Interviewer: The target is PTS sugar transporter subunit IIB from Anaerolineae: MAKKIKIVTVCGCGLGSSLMAAQTIDKIVKEFGLTPKIEASDVGTAKGYASDIIITTTMLKSRVGEVPGTPVLAVKSFMNEDELREVMRPHLEEFKKKHNL

The starting nanobody, numbered sequentially, is: QVQLVESGGGLVQAGDSLTLSCAASGRTDSIDAIGWFRQHPGKEREFVASIYFKWDLLYYADSVKGRFTISRDDVKNMVYLQMNSLKPEDTAVYYCAAIVDLDVEKKRYEYKYWGQGTQVTVSS

Backbone model:
Amino acid sequence: MAKKIKIVTVCGCGLGSSLMAAQTIDKIVKEFGLTPKIEASDVGTAKGYASDIIITTTMLKSRVGEVPGTPVLAVKSFMNEDELREVMRPHLEEFKKKHNL
Amino acid sequence: QVQLVESGGGLVQAGDSLTLSCAASGRTDSIDAIGWFRQHPGKEREFVASIYFKWDLLYYADSVKGRFTISRDDVKNMVYLQMNSLKPEDTAVYYCAAIVDLDVEKKRYEYKYWGQGTQVTVSS
């Protein structure tokens, strides 16, 4: 019954950076009372996954493109927690409303 | 303190699917992540896929993206590797392994506990 928010990340980075990004995203998602499921992806495969949010960088957003029904969010850096929180905030709030959370 | 046992290996043909299982026992509450590795004869173990329990983070090697899926059942203390569209180059002994002292800030993500392995053979 646990409802997890599915997040795909596209950053073009290695394992260490992906773990740091996941840690930051987890912190932000939990501030909104949600639990995340996070998959690190690349530009070519991100659109093929069913997800609630795709987060990428401003440099990669145009290459990821639009995904019908799924917001594609862009940040300058996954290491900027404040930027990431503010970009994610409206979509996390919408997710909670959609699922009565 | 943690024991891991792989199962589900076998002989299959190219294009087939196979699901591997990793059963964890002992101090399973201390496990932070489970990863799958594979090893061809005479070669080093190579990473395949991992799941980090705290964030439910899935991470895959480039060679298996889109074909393999890692998942878990934490009630049964099981982690699975679903392998689709298998190729002869996927032939290897597959190991599951566990991280128990994950510390991302200190770059501590070593796998300390390992299973004995299960053979997967993909014939052409």

All structures and binding changes here are computational predictions, not observations.

What does K54L+Y109F do, in the binder's CDR2 and CDR3?

Designer: It is predicted to impair binding. Neither this design nor the start is placed reliably on the target, so contacts offer no explanation. The start remains our reference, the best design so far.

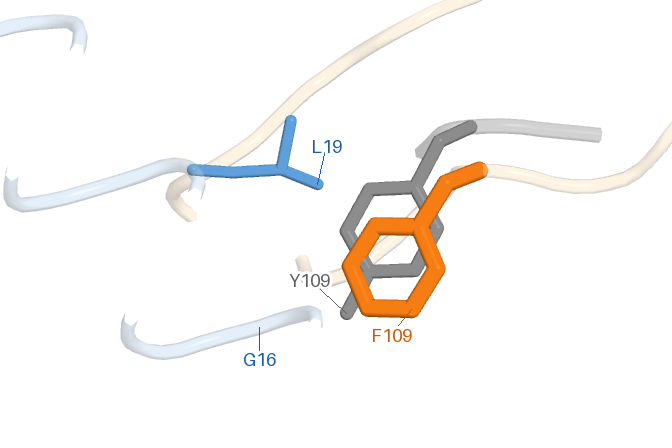
Y109F near target G16 and L19, with the old side chain gray, the new one orange and target residues blue. The close-ups each come from a single predicted structure, whose polar contacts are dashed; only those that persist from model to model count as bonds in the text.

Interviewer: And Y59N, in CDR2?

Designer: The calculation disfavors it, again without a dependable structure to interpret.

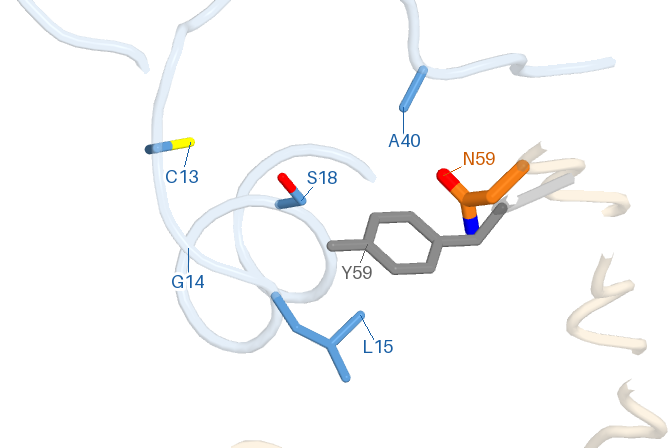
Y59N beside target L15, S18 and A40.

Interviewer: What about D56N in the same loop?

Designer: That is predicted to improve binding, and it becomes the reference. The binder now has a credible position, with N56 hydrogen-bonding to the backbone of target P36. Asparagine's amide can donate a hydrogen bond to a backbone carbonyl, which charged aspartate cannot, and that may explain the gain.

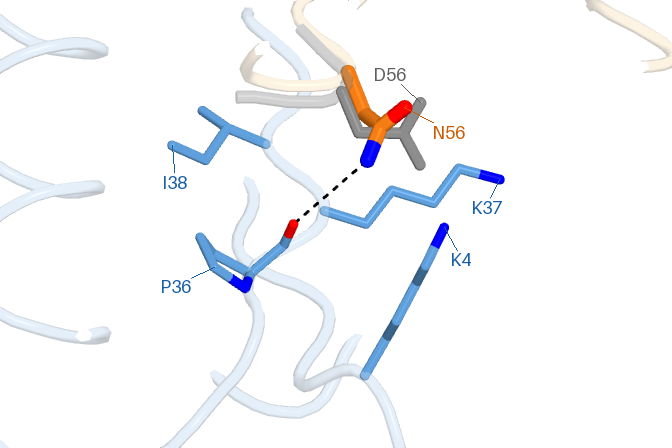
D56N with target P36, K37 and I38.

Interviewer: How does nearby L58F fare?

Designer: It is predicted to be neutral, so leucine stays. L58 rests against target E39 and forms a backbone hydrogen bond with A40. Phenylalanine keeps both, adding contact with target K37 and a backbone bond to I38, while binder Y60 reaches target E39. The extra contacts bring no clear advantage.

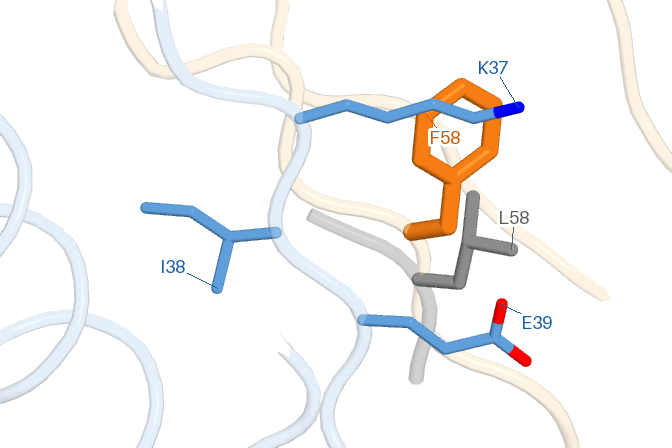
L58F alongside target K37, I38 and E39.

Interviewer: Suppose Y52F removes a hydroxyl from CDR2.

Designer: Predicted binding is essentially unchanged, and the reference stands. Either ring lies against L15 and L19 of the target helix, suggesting that the hydroxyl contributes little.

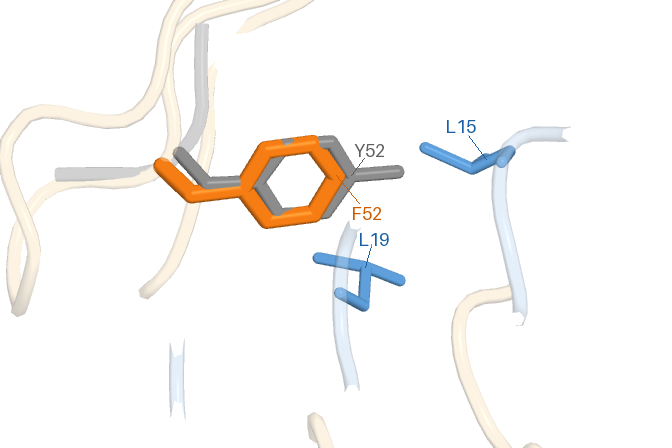
Y52F near target L15 and L19.

Interviewer: What happens with V104L in CDR3?

Designer: It is predicted to diminish binding sharply. Valine sits against target L19 and M20, whereas leucine leaves the binder's placement uncertain. Both are hydrophobic, so the longer side chain may simply not fit.

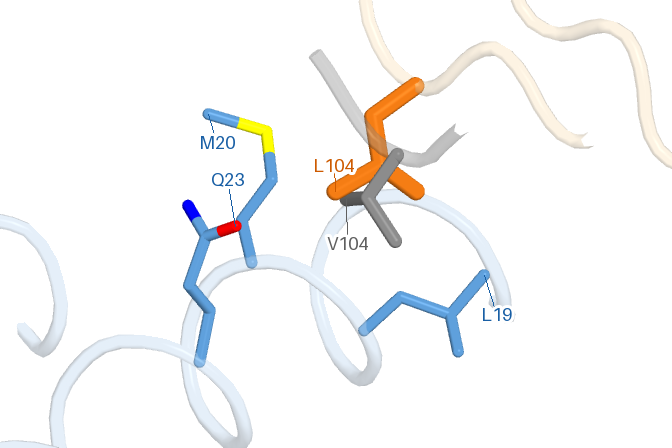
V104L beside target L19, M20 and Q23.

Interviewer: Back in CDR2, what about W55Y?

Designer: The calculation strongly disfavors it. Tryptophan stretches along the target helix over L19, A22, Q23 and D26. With tyrosine no reliable complex emerges, perhaps because a single ring cannot cover that surface.

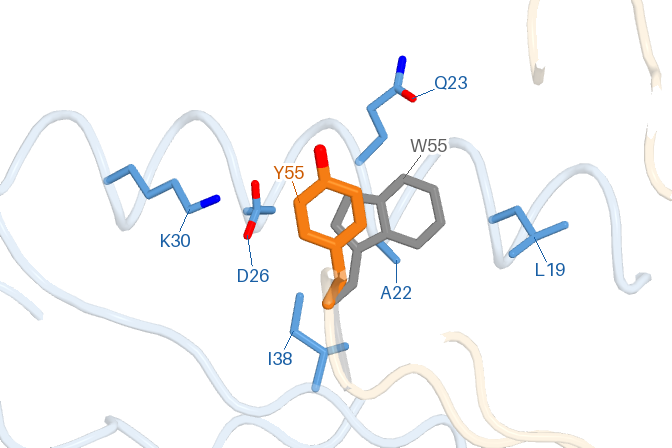
W55Y overlaid on the earlier design's pose, with target L19, A22, Q23 and D26.

Interviewer: And the isomer swap L57I?

Designer: It is predicted to impair binding. This CDR2 leucine touches target L19 and A22, and the isoleucine design cannot be placed with confidence. Branching closer to the backbone may suit the site poorly.

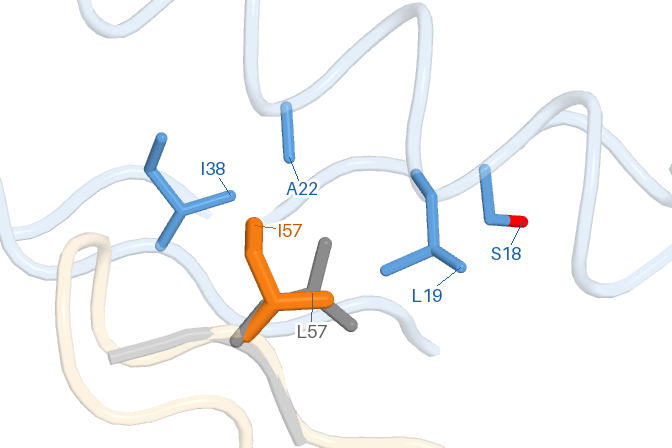
L57I overlaid on the earlier design's pose, near target L19, A22 and I38.

Interviewer: What if both loops change, with W55S+V104M?

Designer: That is predicted to be highly deleterious. W55 and V104 both lean on the target helix around L19, and without them the arrangement becomes uncertain. Losing tryptophan's broad face is a plausible cause, though methionine could contribute too.

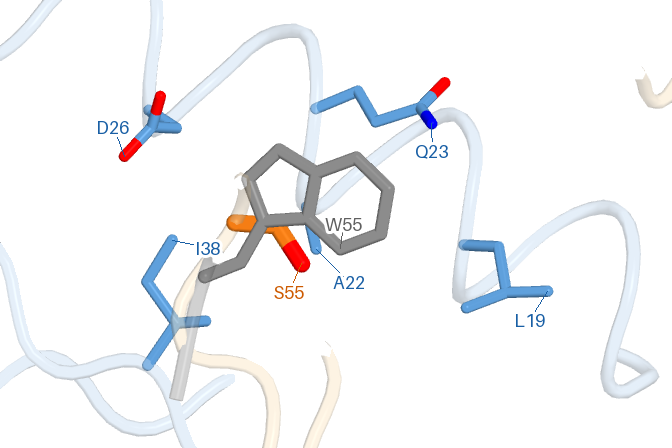
W55S with target L19, A22, Q23 and D26.

Interviewer: How about L57F+Y59M, both in CDR2?

Designer: The pair is predicted to boost binding greatly and joins the reference. F57 retains target L19 and A22 and also reaches S18, I38 and A40, so its ring seems to fill the space between helix and strand. M59 touches target L15, as tyrosine did.

Elsewhere, binder K54 gains a backbone hydrogen bond to target K30, and binder Y60 meets target E39. Target L15 gains contact with binder Y109 and loses it with Y52. The contacts point toward F57, but neither change is tested alone.

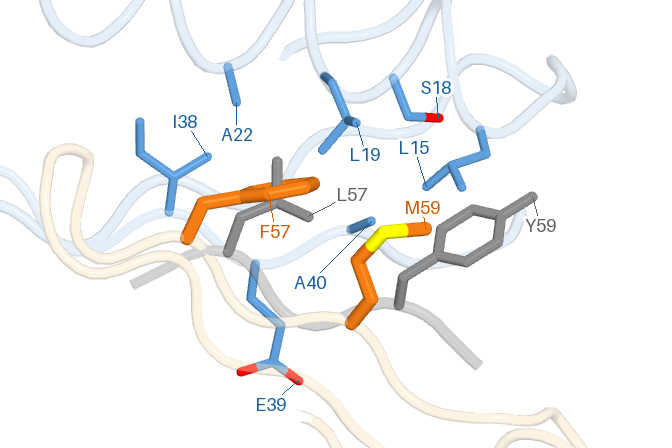
L57F+Y59M among target L15, S18, L19, A22, I38 and A40.

Interviewer: What does Y52L+E105S do from there?

Designer: It is predicted to impair binding severely. In the reference, Y52 of CDR2 contacts target L19, and E105 of CDR3 contacts target M20. The new design has no trustworthy placement. Smaller side chains may cover the helix less well, but either change could be responsible.

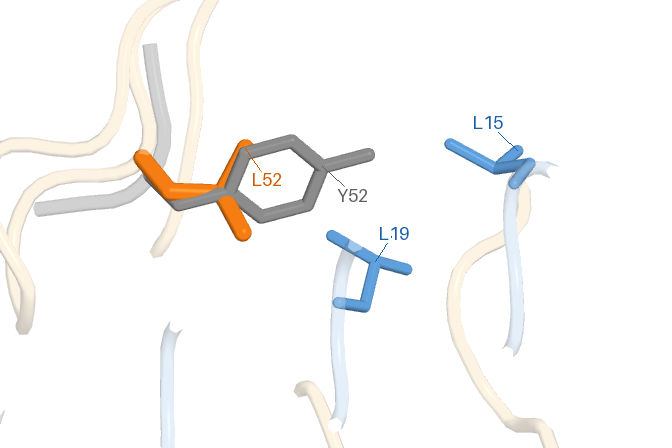
Y52L near target L15 and L19.

Interviewer: And F57K?

Designer: It is heavily disfavored by the calculation. Phenylalanine lies among target S18, L19, A22, I38 and A40, while lysine yields no convincing complex. Burying a charge in that mostly nonpolar site is probably costly.

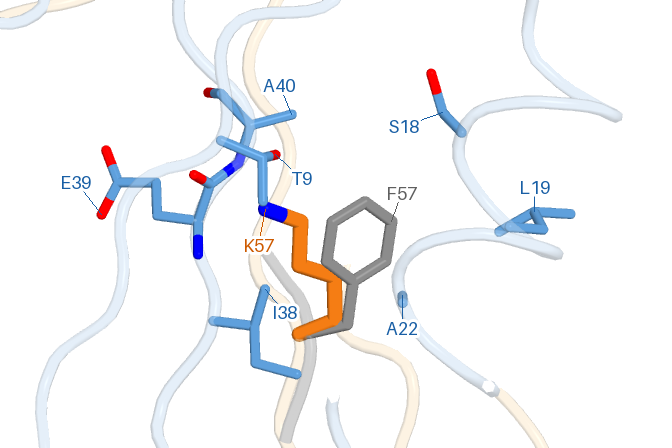
F57K overlaid on the earlier design's pose, with target L19, A22, I38 and A40.

Interviewer: What about lysine in CDR3, with Y109K?

Designer: Binding is predicted to diminish greatly. Tyrosine covers target L15, G16 and L19, and with lysine the binder's position is unresolved. A flexible, charged chain seems a poor substitute for a flat ring on this nonpolar patch.

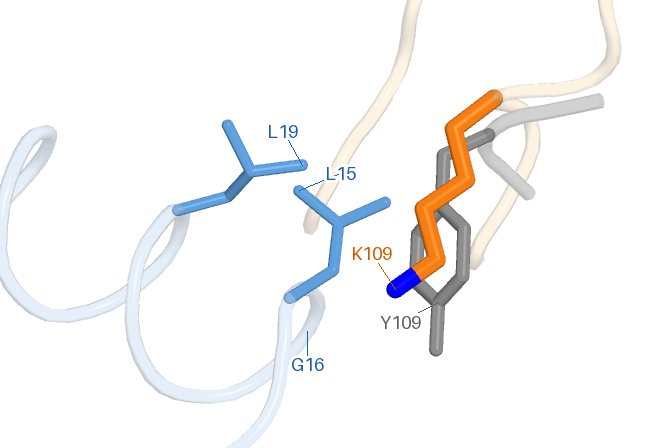
Y109K beside target L15, G16 and L19.

Interviewer: And a hydrophobic residue there, Y109L?

Designer: That too is predicted to be strongly deleterious. Leucine keeps target L15 but loses G16 and L19. Binder K54 also loses its bond to target K30, and binder E105 leaves target M20. Hydrophobicity alone appears insufficient without the ring's reach and flatness.

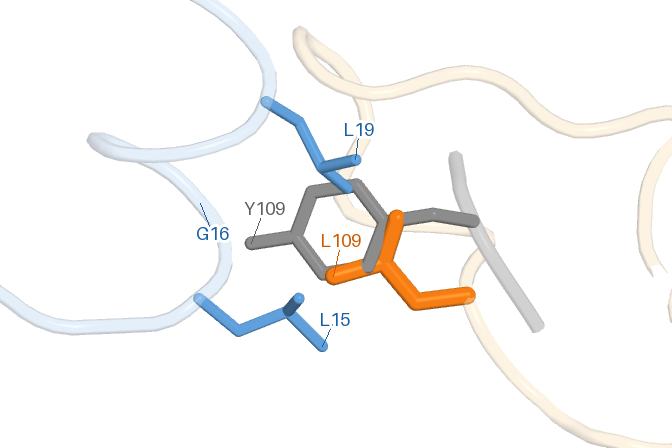
Y109L beside target L15, G16 and L19.

Interviewer: What does L58F do on the present reference?

Designer: Here it is predicted to be beneficial, and it is carried forward. Leucine touches target K37, while phenylalanine spans K37 and E39 and preserves the backbone bonds to I38 and A40. Binder F57 gives up target S18. The same change was neutral earlier, so its value apparently depends on its new neighbors, F57 and M59.

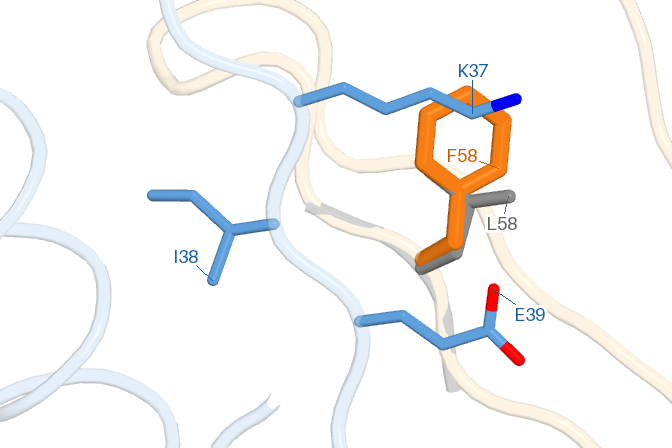
L58F with target K37, I38 and E39.

Interviewer: How does a different ring fare, with F57H?

Designer: It is predicted to impair binding badly. F57 contacts target L19, A22, I38, E39 and A40, but the histidine design has no well-defined placement. Its smaller, more polar ring probably matches the site poorly.

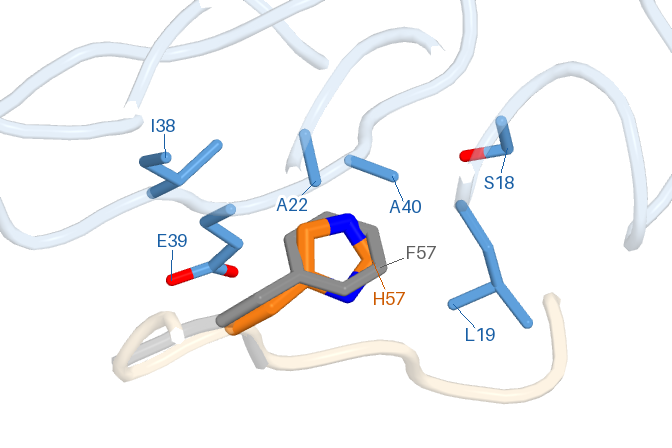
F57H among target L19, A22, I38, E39 and A40.

Interviewer: And next door, F58R?

Designer: The calculation strongly disfavors it. Arginine keeps the backbone bonds and still lies over target K37 and E39, but brings its positive charge close to K37, so repulsion is a likely cause. Binder K54, M59 and E105 lose contact with target K30, A40 and M20, respectively. Binder F57 regains target S18 and binder Y60 hydrogen-bonds to target E39, evidently without compensating.

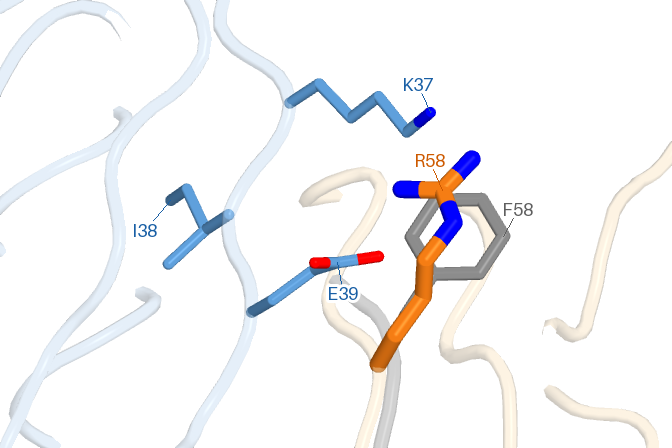
F58R alongside target K37, I38 and E39.

Interviewer: What about K54R+F57Y in CDR2?

Designer: It is predicted to diminish binding. The backbone bond from binder K54 to target K30 disappears, and arginine only grazes target D26 and K30. Y57 keeps most of phenylalanine's contacts but loses target E39, while binder M59 loses target A40. The added hydroxyl may be awkward there, although the two effects cannot be separated.

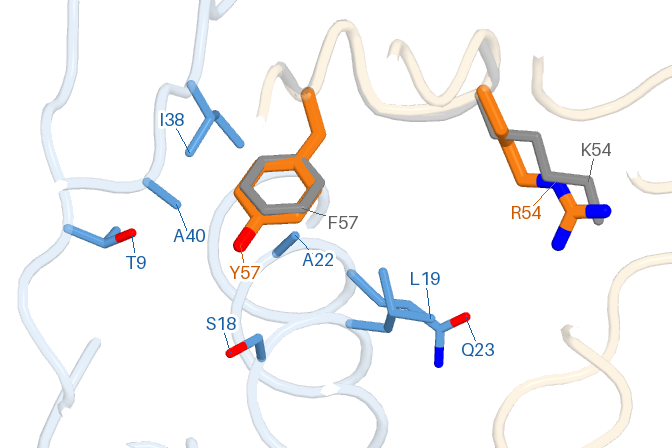
K54R+F57Y with target L19, A22, Q23, I38 and A40.

Interviewer: And F57A+Y109N?

Designer: Together they are predicted to be very deleterious, and no dependable complex results. One change removes the ring between the target's helix and strand, the other the ring over target L15, G16 and L19. Lost nonpolar packing at either site could account for it.

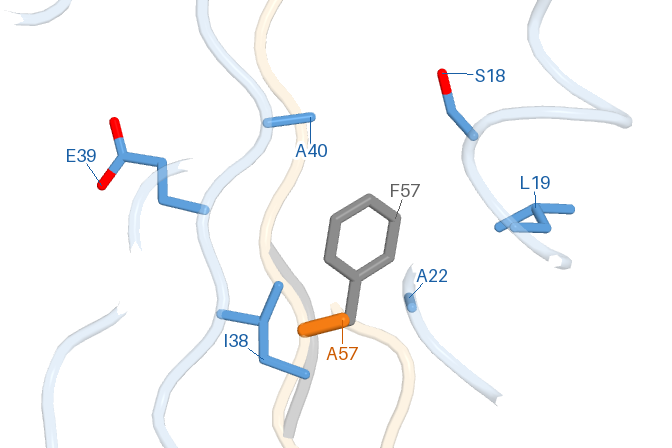
F57A near target L19, A22, I38 and A40.

Interviewer: Which design comes out best overall?

Designer: The one carrying D56N+L57F+L58F+Y59M, which is predicted to bind far better than the start: QVQLVESGGGLVQAGDSLTLSCAASGRTDSIDAIGWFRQHPGKEREFVASIYFKWNFFMYADSVKGRFTISRDDVKNMVYLQMNSLKPEDTAVYYCAAIVDLDVEKKRYEYKYWGQGTQVTVSS

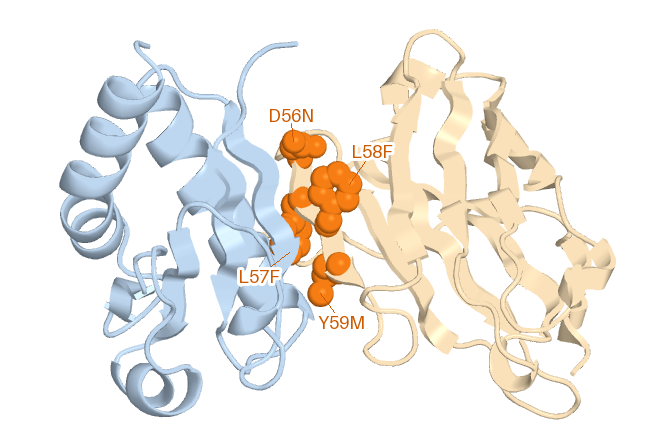
The final complex, with the target pale blue, the binder pale orange and side chains that differ from the start as orange spheres.

Interviewer: So what does this target want from a binder?

Designer: The predictions favor a CDR2 that pairs its backbone with the target strand at I38 and A40 while laying nonpolar side chains on the neighboring helix. On the binder, that means a hydrogen-bonding asparagine at 56, phenylalanine at 57 between helix and strand, and a broad tryptophan at 55. With F57 and M59 present, phenylalanine is also favored at 58, though methionine's own contribution is unknown. Position 52 accepts either tyrosine or phenylalanine where tested. In CDR3, the compact V104 and aromatic Y109 are preferred for covering the helix around target L19.

The predictions argue against shrinking the binder's rings at 55 and 109, putting charged or polar residues at 57, lengthening V104, or placing a positive charge beside target K37. Shape appears to matter as well as hydrophobicity, since even conservative swaps along this helix can be disfavored.